A tyrosine flanked by leucines marks the helical face at the center of this site, on TATA-box-binding protein-associated factor RNA polymerase I subunit B from Plakobranchus ocellatus, possibly just one domain of it. The binder was a 78-residue minibinder. Every structure and binding change described here was computed, and none was observed experimentally.

Target sequence: MDQLRQPPELDFSSTYGLAERWRKWKQSMQLYLDLAMKAKSDEEKCSAFLYLIATEGREIFNTFNLDEQKLQNLIDAFDNYCKPKENITVKKSNENRNI

Starting binder: SRVEAVRRQLEILRRIRDPAAHERSSDRFMDLAQEAKDSVDAMKRAGASPALVDRLQDQLAELLLDAFYVRRVHAAAQ

The predicted pose of the binder on its target:
């Protein structure tokens, strides 16, 4: 029997703790791609990434407007989405409002 | 030796029961797996045999798949 458990889905329903959950999920995903898929193309790794990040993650991906779909661009986009950027964005908006 | 150290790391990983069931077990597994990968990468940079590096990477990949990823799911992603 090869019924091993599925990878846990990354929960995007709350921004609380999202950055830490993403950091841990990303580590496990990078280990998987670097080891189990070491001989696969960037395109194949992107497909695996989108499969592993599951339905909610793919819905978030569909809101991105990536110029090139490369693994590093996917990772960078989710890094940006999951980090606590709302405070940084607010500070940037205040700066622009003053000028 | 470096090879012996990596093989001990792999054996420790094999003994972690149900590493994805609890956050603490998952964190420990991932930290050790990352440490083992870093050790193998260092062996590769130091000029270790490509066949040996590939074998250690494959053993680590097997442990990762067994712990977190269903092999059926991995095959379907191809």
């Amino acid at each position: 029997m090869d019924q091993l458990r599925q990878p846990p889905e990354l929960d995007f329903s709350s921004t609380y703790g999202l950055a830490e959950r993403w950091r841990k999920w990303k580590q496990s995903m990078q280990l998987y791609l670097d080891l189990a898929m070491k001989a696969k193309s960037d395109e194949e790794k992107c497909s695996a990434f989108l499969y592993l990040i599951a339905t909610e993650g793919r819905e978030i991906f569909n809101t991105f407007n990536l110029d090139e779909q490369k693994l590093q661009n996917l990772i960078d986009a989710f890094d940006n989405y999951c980090k606590p950027k709302e405070n940084i964005t607010v500070k940037k908006s205040n700066e622009n409002r003053n000028i | 030796s470096r090879v012996e150290a990596v093989r001990r790391q792999l054996e420790i990983l094999r003994r972690i029961r149900d590493p994805a069931a609890h956050e603490r077990s998952s964190d420990r597994f991932m930290d050790l797996a990352q440490e083992a990968k870093d050790s193998v990468d260092a062996m590769k940079r130091a000029g270790a045999s490509p066949a040996l590096v590939d074998r250690l990477q494959d053993q680590l990949a097997e442990l990762l798949l067994d712990a977190f990823y269903v092999r059926r799911v991995h095959a379907a992603a191809q």

At the start, the binder's second and third helices covered target Leu31, Tyr32 and Leu35. Its acidic side chains paired with target Lys24, Lys38 and Arg5, the last in a loop near the N-terminus. Each mutant was built on the current lead, initially this design, and compared with it.

The first mutant was Q57E+L60R. In the binder's third helix, Gln57 had packed against target Leu35 and Lys38, hydrogen-bonding to the lysine, and Leu60 had rested on Leu35. The predicted effect on affinity was strongly detrimental. No reliable pose emerged. Burying a charge against leucine is plausibly costly, but neither change was tested alone.

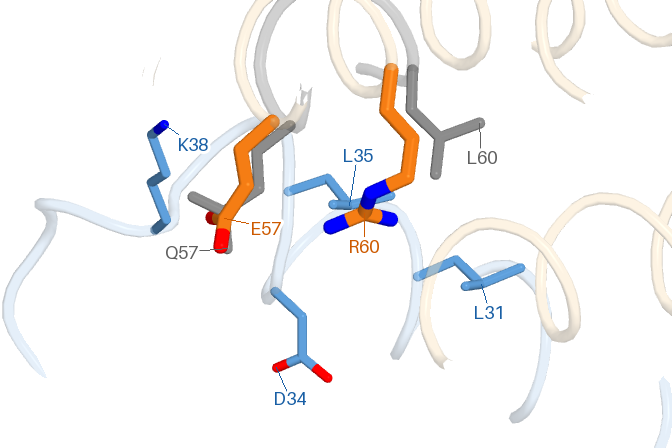
Q57E+L60R on the earlier pose near target Leu31, Asp34, Leu35 and Lys38, with old side chains gray, new ones orange and target residues blue. The close-ups each come from a single predicted structure, whose polar contacts are dashed; a bond that most other predictions lack is treated as absent in the text.

D58E lengthened binder Asp58, which had formed a salt bridge with target Lys38. It gave a much worse binder in the prediction, with no dependable placement. Since the charge was preserved, the reach of the carboxylate may have mattered.

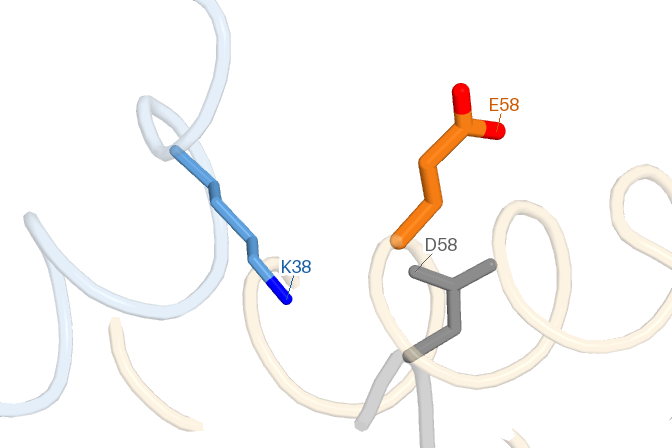
D58E beside target Lys38.

R72L replaced binder Arg72, a third-helix residue without a steady target contact. This variant's computed affinity probably sank below the current lead's. Its pose was uncertain, and the contacts offered no explanation.

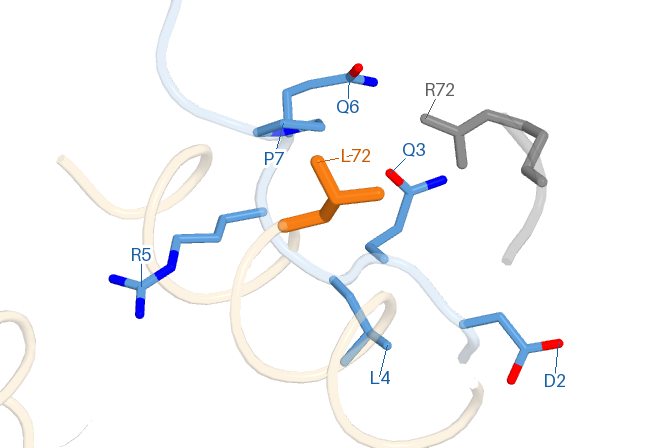
R72L on the earlier pose, alongside target residues Asp2 through Pro7.

Binder Val70 had leaned on target Arg5 and Gln6 before the change V70S. The modelled effect on affinity was detrimental. Serine made no lasting contact, and the binder shifted, gaining packing around target Gln27, Ser28 and Met29 but losing salt bridges to Arg5, Asp34 and Lys38. The valine had probably helped steady the starting pose.

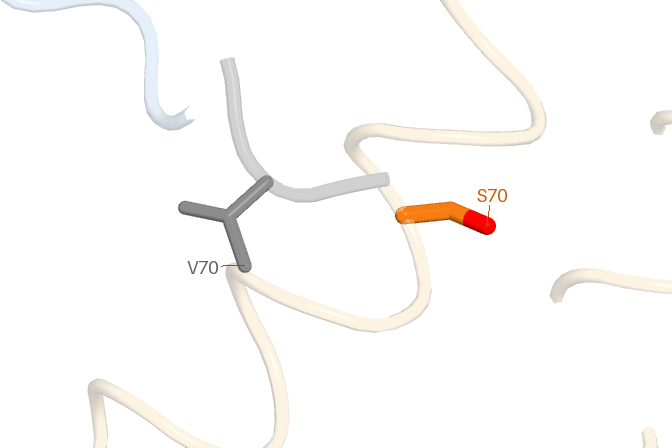
V70S with the old binder laid onto the new pose and no target residue near enough to draw.

A33K+Q57L changed binder Ala33, which had only grazed target Leu31 from the second helix, and Gln57, the partner of target Leu35 and Lys38. The pair made a far worse predicted binder, and no convincing complex formed. A lysine beside a hydrophobic patch or the lost hydrogen bond could each have been responsible.

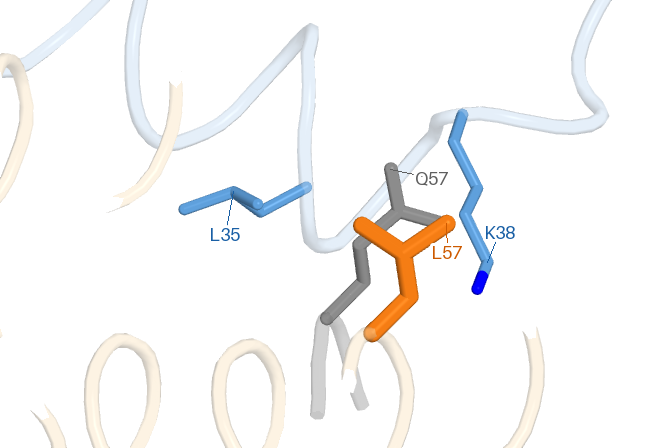
Q57L on the earlier pose, near target Leu35 and Lys38.

Q57I altered that same binder glutamine by itself. The variant's predicted affinity probably fell far below the current lead's, again without a trustworthy pose. Isoleucine cannot hydrogen-bond to target Lys38 through its side chain, suggesting that this position needed a polar tip as well as packing.

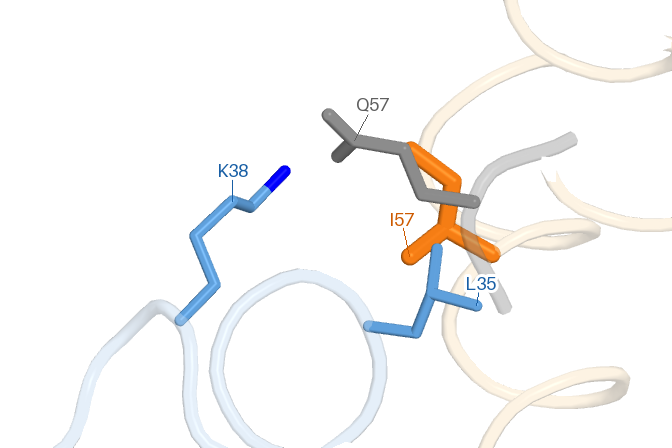
Q57I beside target Leu35 and Lys38.

R72T put a small polar residue in place of the binder's unengaged Arg72. The expected effect on affinity was detrimental. Threonine did pack on target Gln6 and Pro8, but the binder moved, giving up salt bridges to target Arg5 and Asp34 and a hydrogen bond to the Ser28 backbone. Those losses apparently outweighed the local gain.

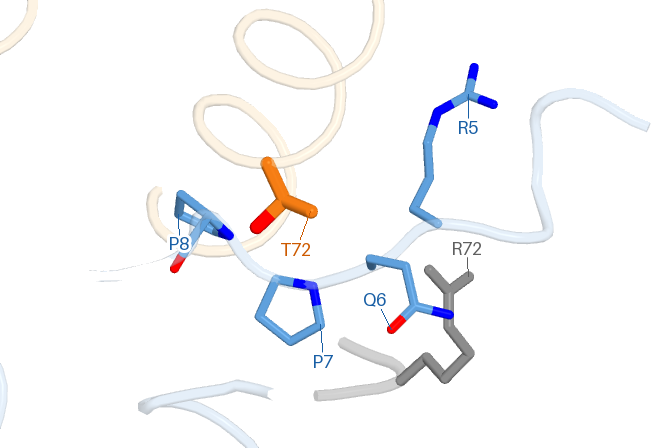
R72T near target Arg5, Gln6, Pro7 and Pro8, with the old binder laid onto the new pose.

A33L enlarged the binder alanine at the edge of target Leu31. It yielded a better binder by prediction and became the current lead. Leu33 packed against target Leu31 and Leu35, probably filling space that alanine had left open. Binder Asp31 gained a hydrogen bond to target Gln27 and binder Gln34 reached Leu31, although the bridge from binder Asp18 to target Arg5 and the contact of binder Val70 with target Gln6 disappeared.

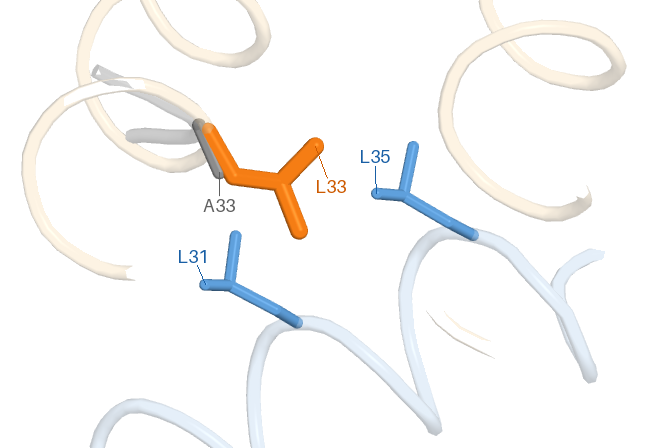
A33L beside target Leu31 and Leu35.

L33Y then put an aromatic ring where the binder's new leucine had met target Leu31 and Leu35. This variant's modelled affinity probably dropped far below the current lead's. No pose could be assigned with confidence. The space seemed to suit leucine but not a longer, rigid ring bearing a hydroxyl.

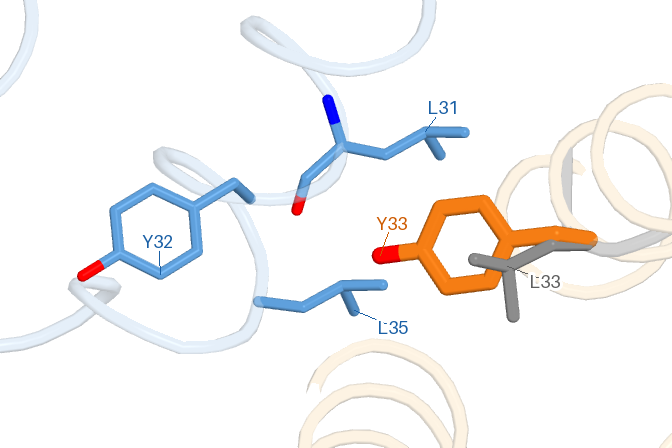
L33Y on the earlier pose, near target Leu31, Tyr32 and Leu35.

R72H replaced binder Arg72, which in the A33L design lay against target Arg5. The predicted effect on affinity was strongly beneficial, and the change was carried forward. His72 packed on target Leu4 and Pro8 and hydrogen-bonded to the Gln6 backbone. The pose shifted: binder Glu62 and Asp66 formed salt bridges with target Arg5 and binder Leu65 packed on it, while binder Tyr69 left target Tyr32.

A compact ring able to hydrogen-bond seemed well matched to this loop, and removing a positive neighbor may have helped Arg5 settle among the acids. Charge removal was unlikely to be the whole story, given leucine and threonine here, though both had been tried before A33L.

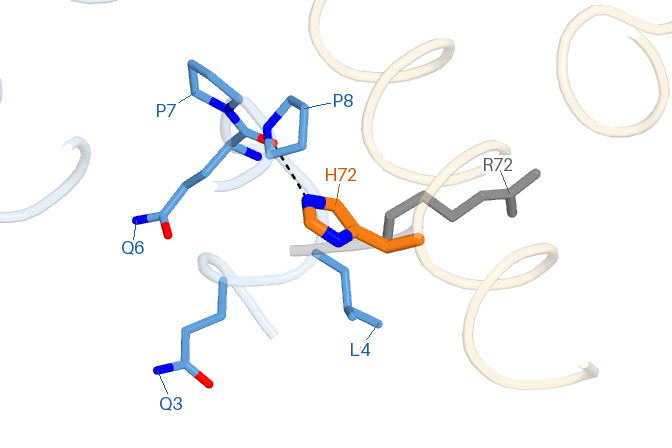
R72H near target Gln3, Leu4, Gln6, Pro7 and Pro8, with the old binder laid onto the new pose.

D27W+Q34H changed two residues of the binder's second helix. Asp27 had made a salt bridge with target Lys24, and Gln34 had packed on target Leu31. No change in binding was predicted, so neither was kept. Trp27 lay against Lys24, while His34 retained the Leu31 contact and hydrogen-bonded to target Gln27. These contacts may have compensated for the missing bridge.

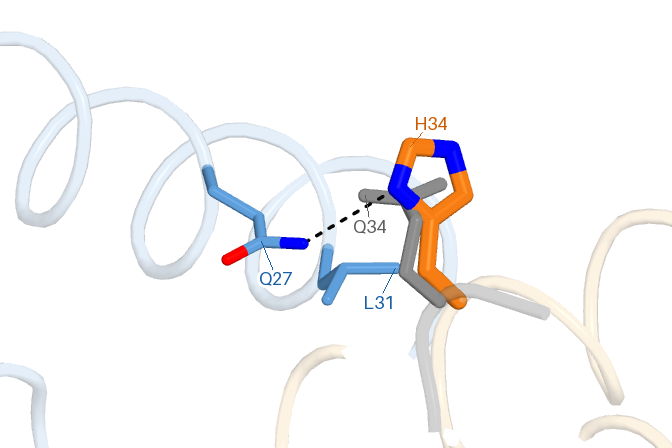
Q34H beside target Gln27 and Leu31.

L65E introduced a charge at binder Leu65, which had packed against target Arg5 and Tyr32. The variant's computed affinity probably sank well below the current lead's. Glutamate merely brushed target Tyr32 and Ala36 and made no bridge to Arg5. The position evidently called for a hydrophobic side chain, despite the nearby positive charge.

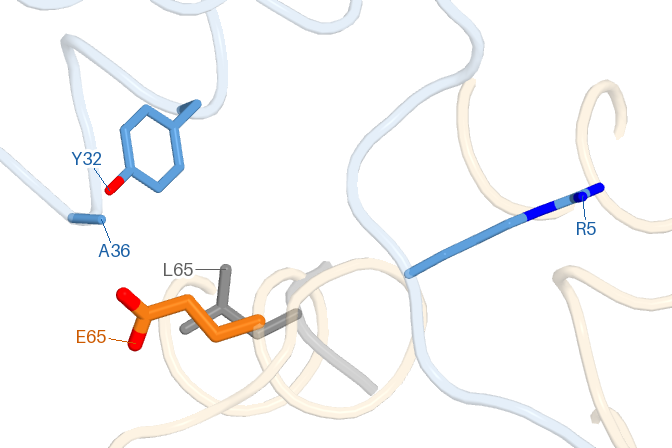
L65E near target Arg5, Tyr32 and Ala36.

D31L removed binder Asp31, the hydrogen-bond partner of target Gln27. The modelled effect on affinity was severely detrimental. The leucine found no stable contact, and as the binder shifted, its Glu62, Leu65 and Asp66 all let go of target Arg5. A polar contact on the second helix had apparently helped position the third.

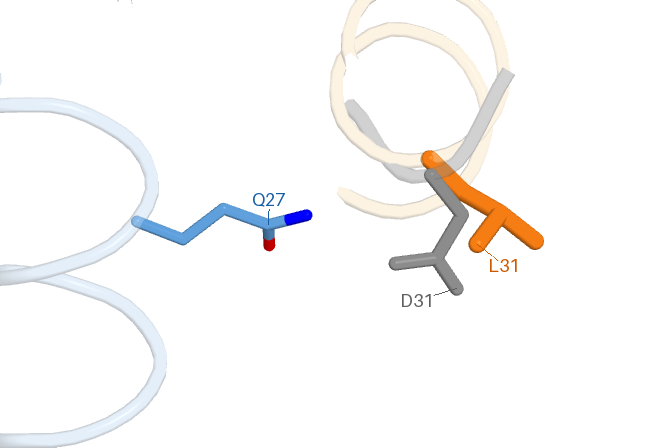
D31L beside target Gln27.

D66N neutralized binder Asp66, which had formed a salt bridge with target Arg5. The result was a much worse predicted binder. Asparagine held no steady contact and the pose moved, breaking the bridge from binder Glu62 to Arg5 and pulling binder Phe68 off target Pro8 and Ser28. With the side chain's shape nearly unchanged, the missing charge was the likely cause.

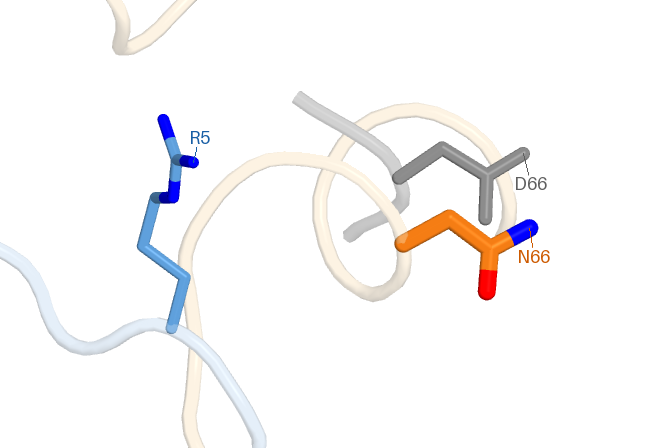
D66N beside target Arg5.

M30I+D38N changed binder Met30, which had rested on target Ser28, and binder Asp38, which had no persistent contact. This variant's predicted affinity probably slipped below the current lead's. Ile30 packed on target Gln27 and Leu31, and Asn38 stayed unengaged. The binder shifted, picking up contacts with target Pro7, Ser28 and Ala36 but losing its Asp31 hydrogen bond to Gln27 and the hold of its Glu62 and Leu65 on Arg5. The branched isoleucine may have displaced the helix, but the two changes were not separated.

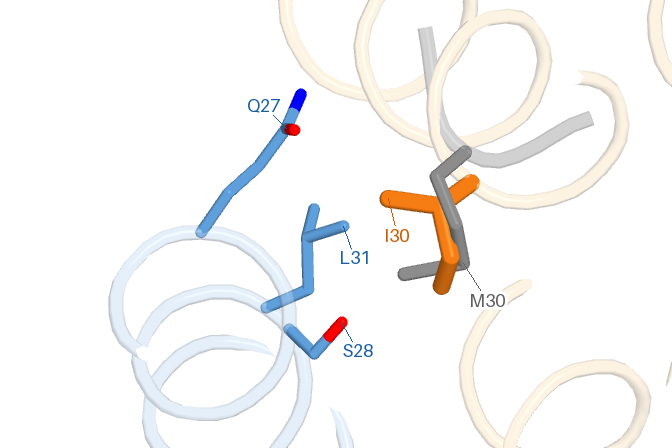
M30I near target Gln27, Ser28 and Leu31.

Q57E+F68H revisited binder Gln57, beside target Leu35 and Lys38, and changed binder Phe68, which had packed along the target from Arg5 to Pro8 and against Ser28 and Tyr32. No effect on affinity was expected from the computation, and the current lead stood. Glu57 kept its packing and formed a salt bridge with Lys38. His68 lost Pro8 and Tyr32 but hydrogen-bonded to Ser28 and the Arg5 backbone, perhaps an even trade. That glutamate was tolerated here cast suspicion on L60R in the first mutant, although the background differed.

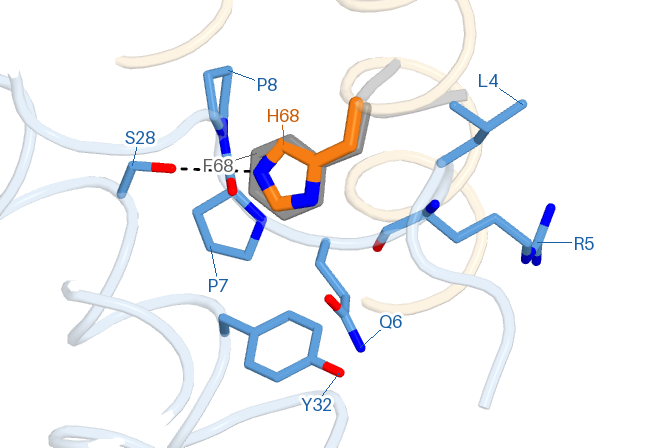
F68H among target residues Leu4 through Pro8, Ser28 and Tyr32.

E62Q+H72Y altered binder Glu62, bridged to target Arg5, and binder His72, which had engaged target Leu4, Pro8 and the Gln6 backbone. Predicted binding was essentially unchanged, and the pair was set aside. Gln62 only skimmed Arg5, and Tyr72 kept just Leu4. Binder Tyr69 gained packing on Arg5, while binder Gln34 left target Leu31. The contacts did not fully explain this tolerance, but Glu62 seemed more dispensable than Asp66, and another polar ring could apparently serve at position 72.

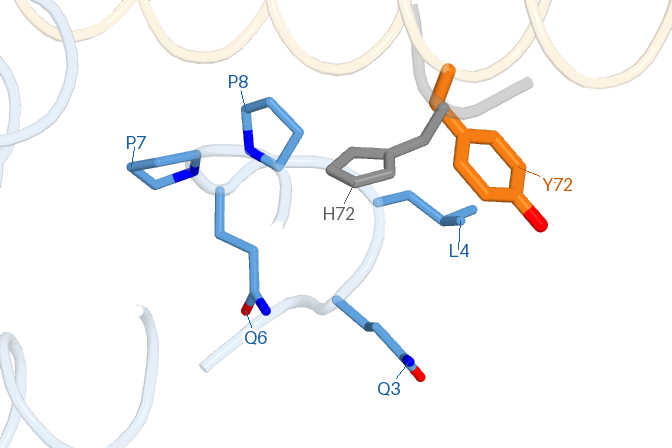
H72Y near target Gln3, Leu4, Gln6, Pro7 and Pro8.

R17E+R71M replaced two binder arginines, Arg17 in a loop and Arg71 in the third helix, neither in steady contact with the target. The variant's modelled affinity probably rose above the current lead's, and both changes were kept. Met71 packed on target Pro8, and binder His72 added a hydrogen bond to the target Gln3 backbone, while Glu17 remained out of contact. The new packing was a plausible cause, as was reduced positive charge facing a basic site, but neither change could be credited alone.

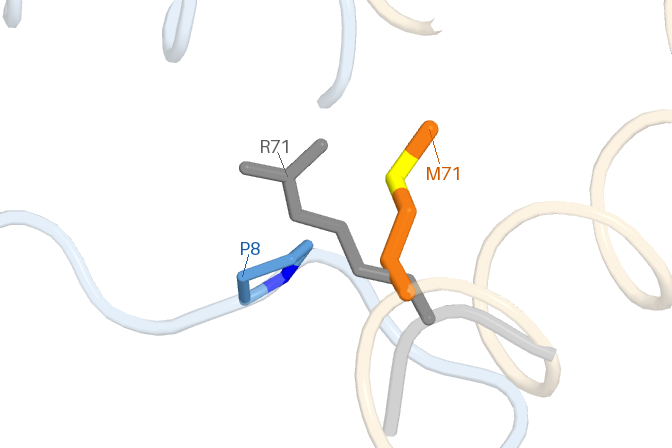
R71M beside target Pro8.

That mutant was the best design of the run. It carried R17E+A33L+R71M+R72H, had a confidently modelled interface, and was predicted to bind far better than the start.

Final binder: SRVEAVRRQLEILRRIEDPAAHERSSDRFMDLLQEAKDSVDAMKRAGASPALVDRLQDQLAELLLDAFYVMHVHAAAQ

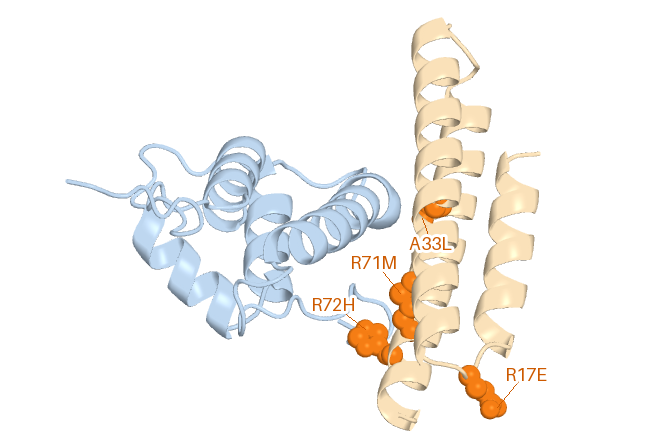
The final complex, with the target pale blue, the binder pale orange and side chains that differ from the start as orange spheres.

For this target, the predictions favored a hydrophobic center with well-placed polar partners around it. Binder leucines at 33, 60, 64 and 65 covered target Leu31, Tyr32 and Leu35. On the target's N-terminal loop, the preferred arrangement had binder Phe68 lying along the chain, Met71 on Pro8, and a polar ring at 72, with histidine able to hydrogen-bond to the backbone.

Around that center, the predictions favored binder Asp66 for target Arg5, with Glu62 in a supporting role, and binder Asp31 for target Gln27. Target Lys38 was best met by aspartate at binder position 58 and glutamine or glutamate at 57. Binder Lys37 paired with target Asp34 but was never varied, and the bridge from binder Asp27 to target Lys24 appeared replaceable.

The predictions argued against tyrosine at binder position 33, an acid at 65, aliphatic side chains at 31 or 57, and serine at 70 in the starting pose. They also disfavored lengthening Asp58 or neutralizing Asp66, conservative as those changes looked.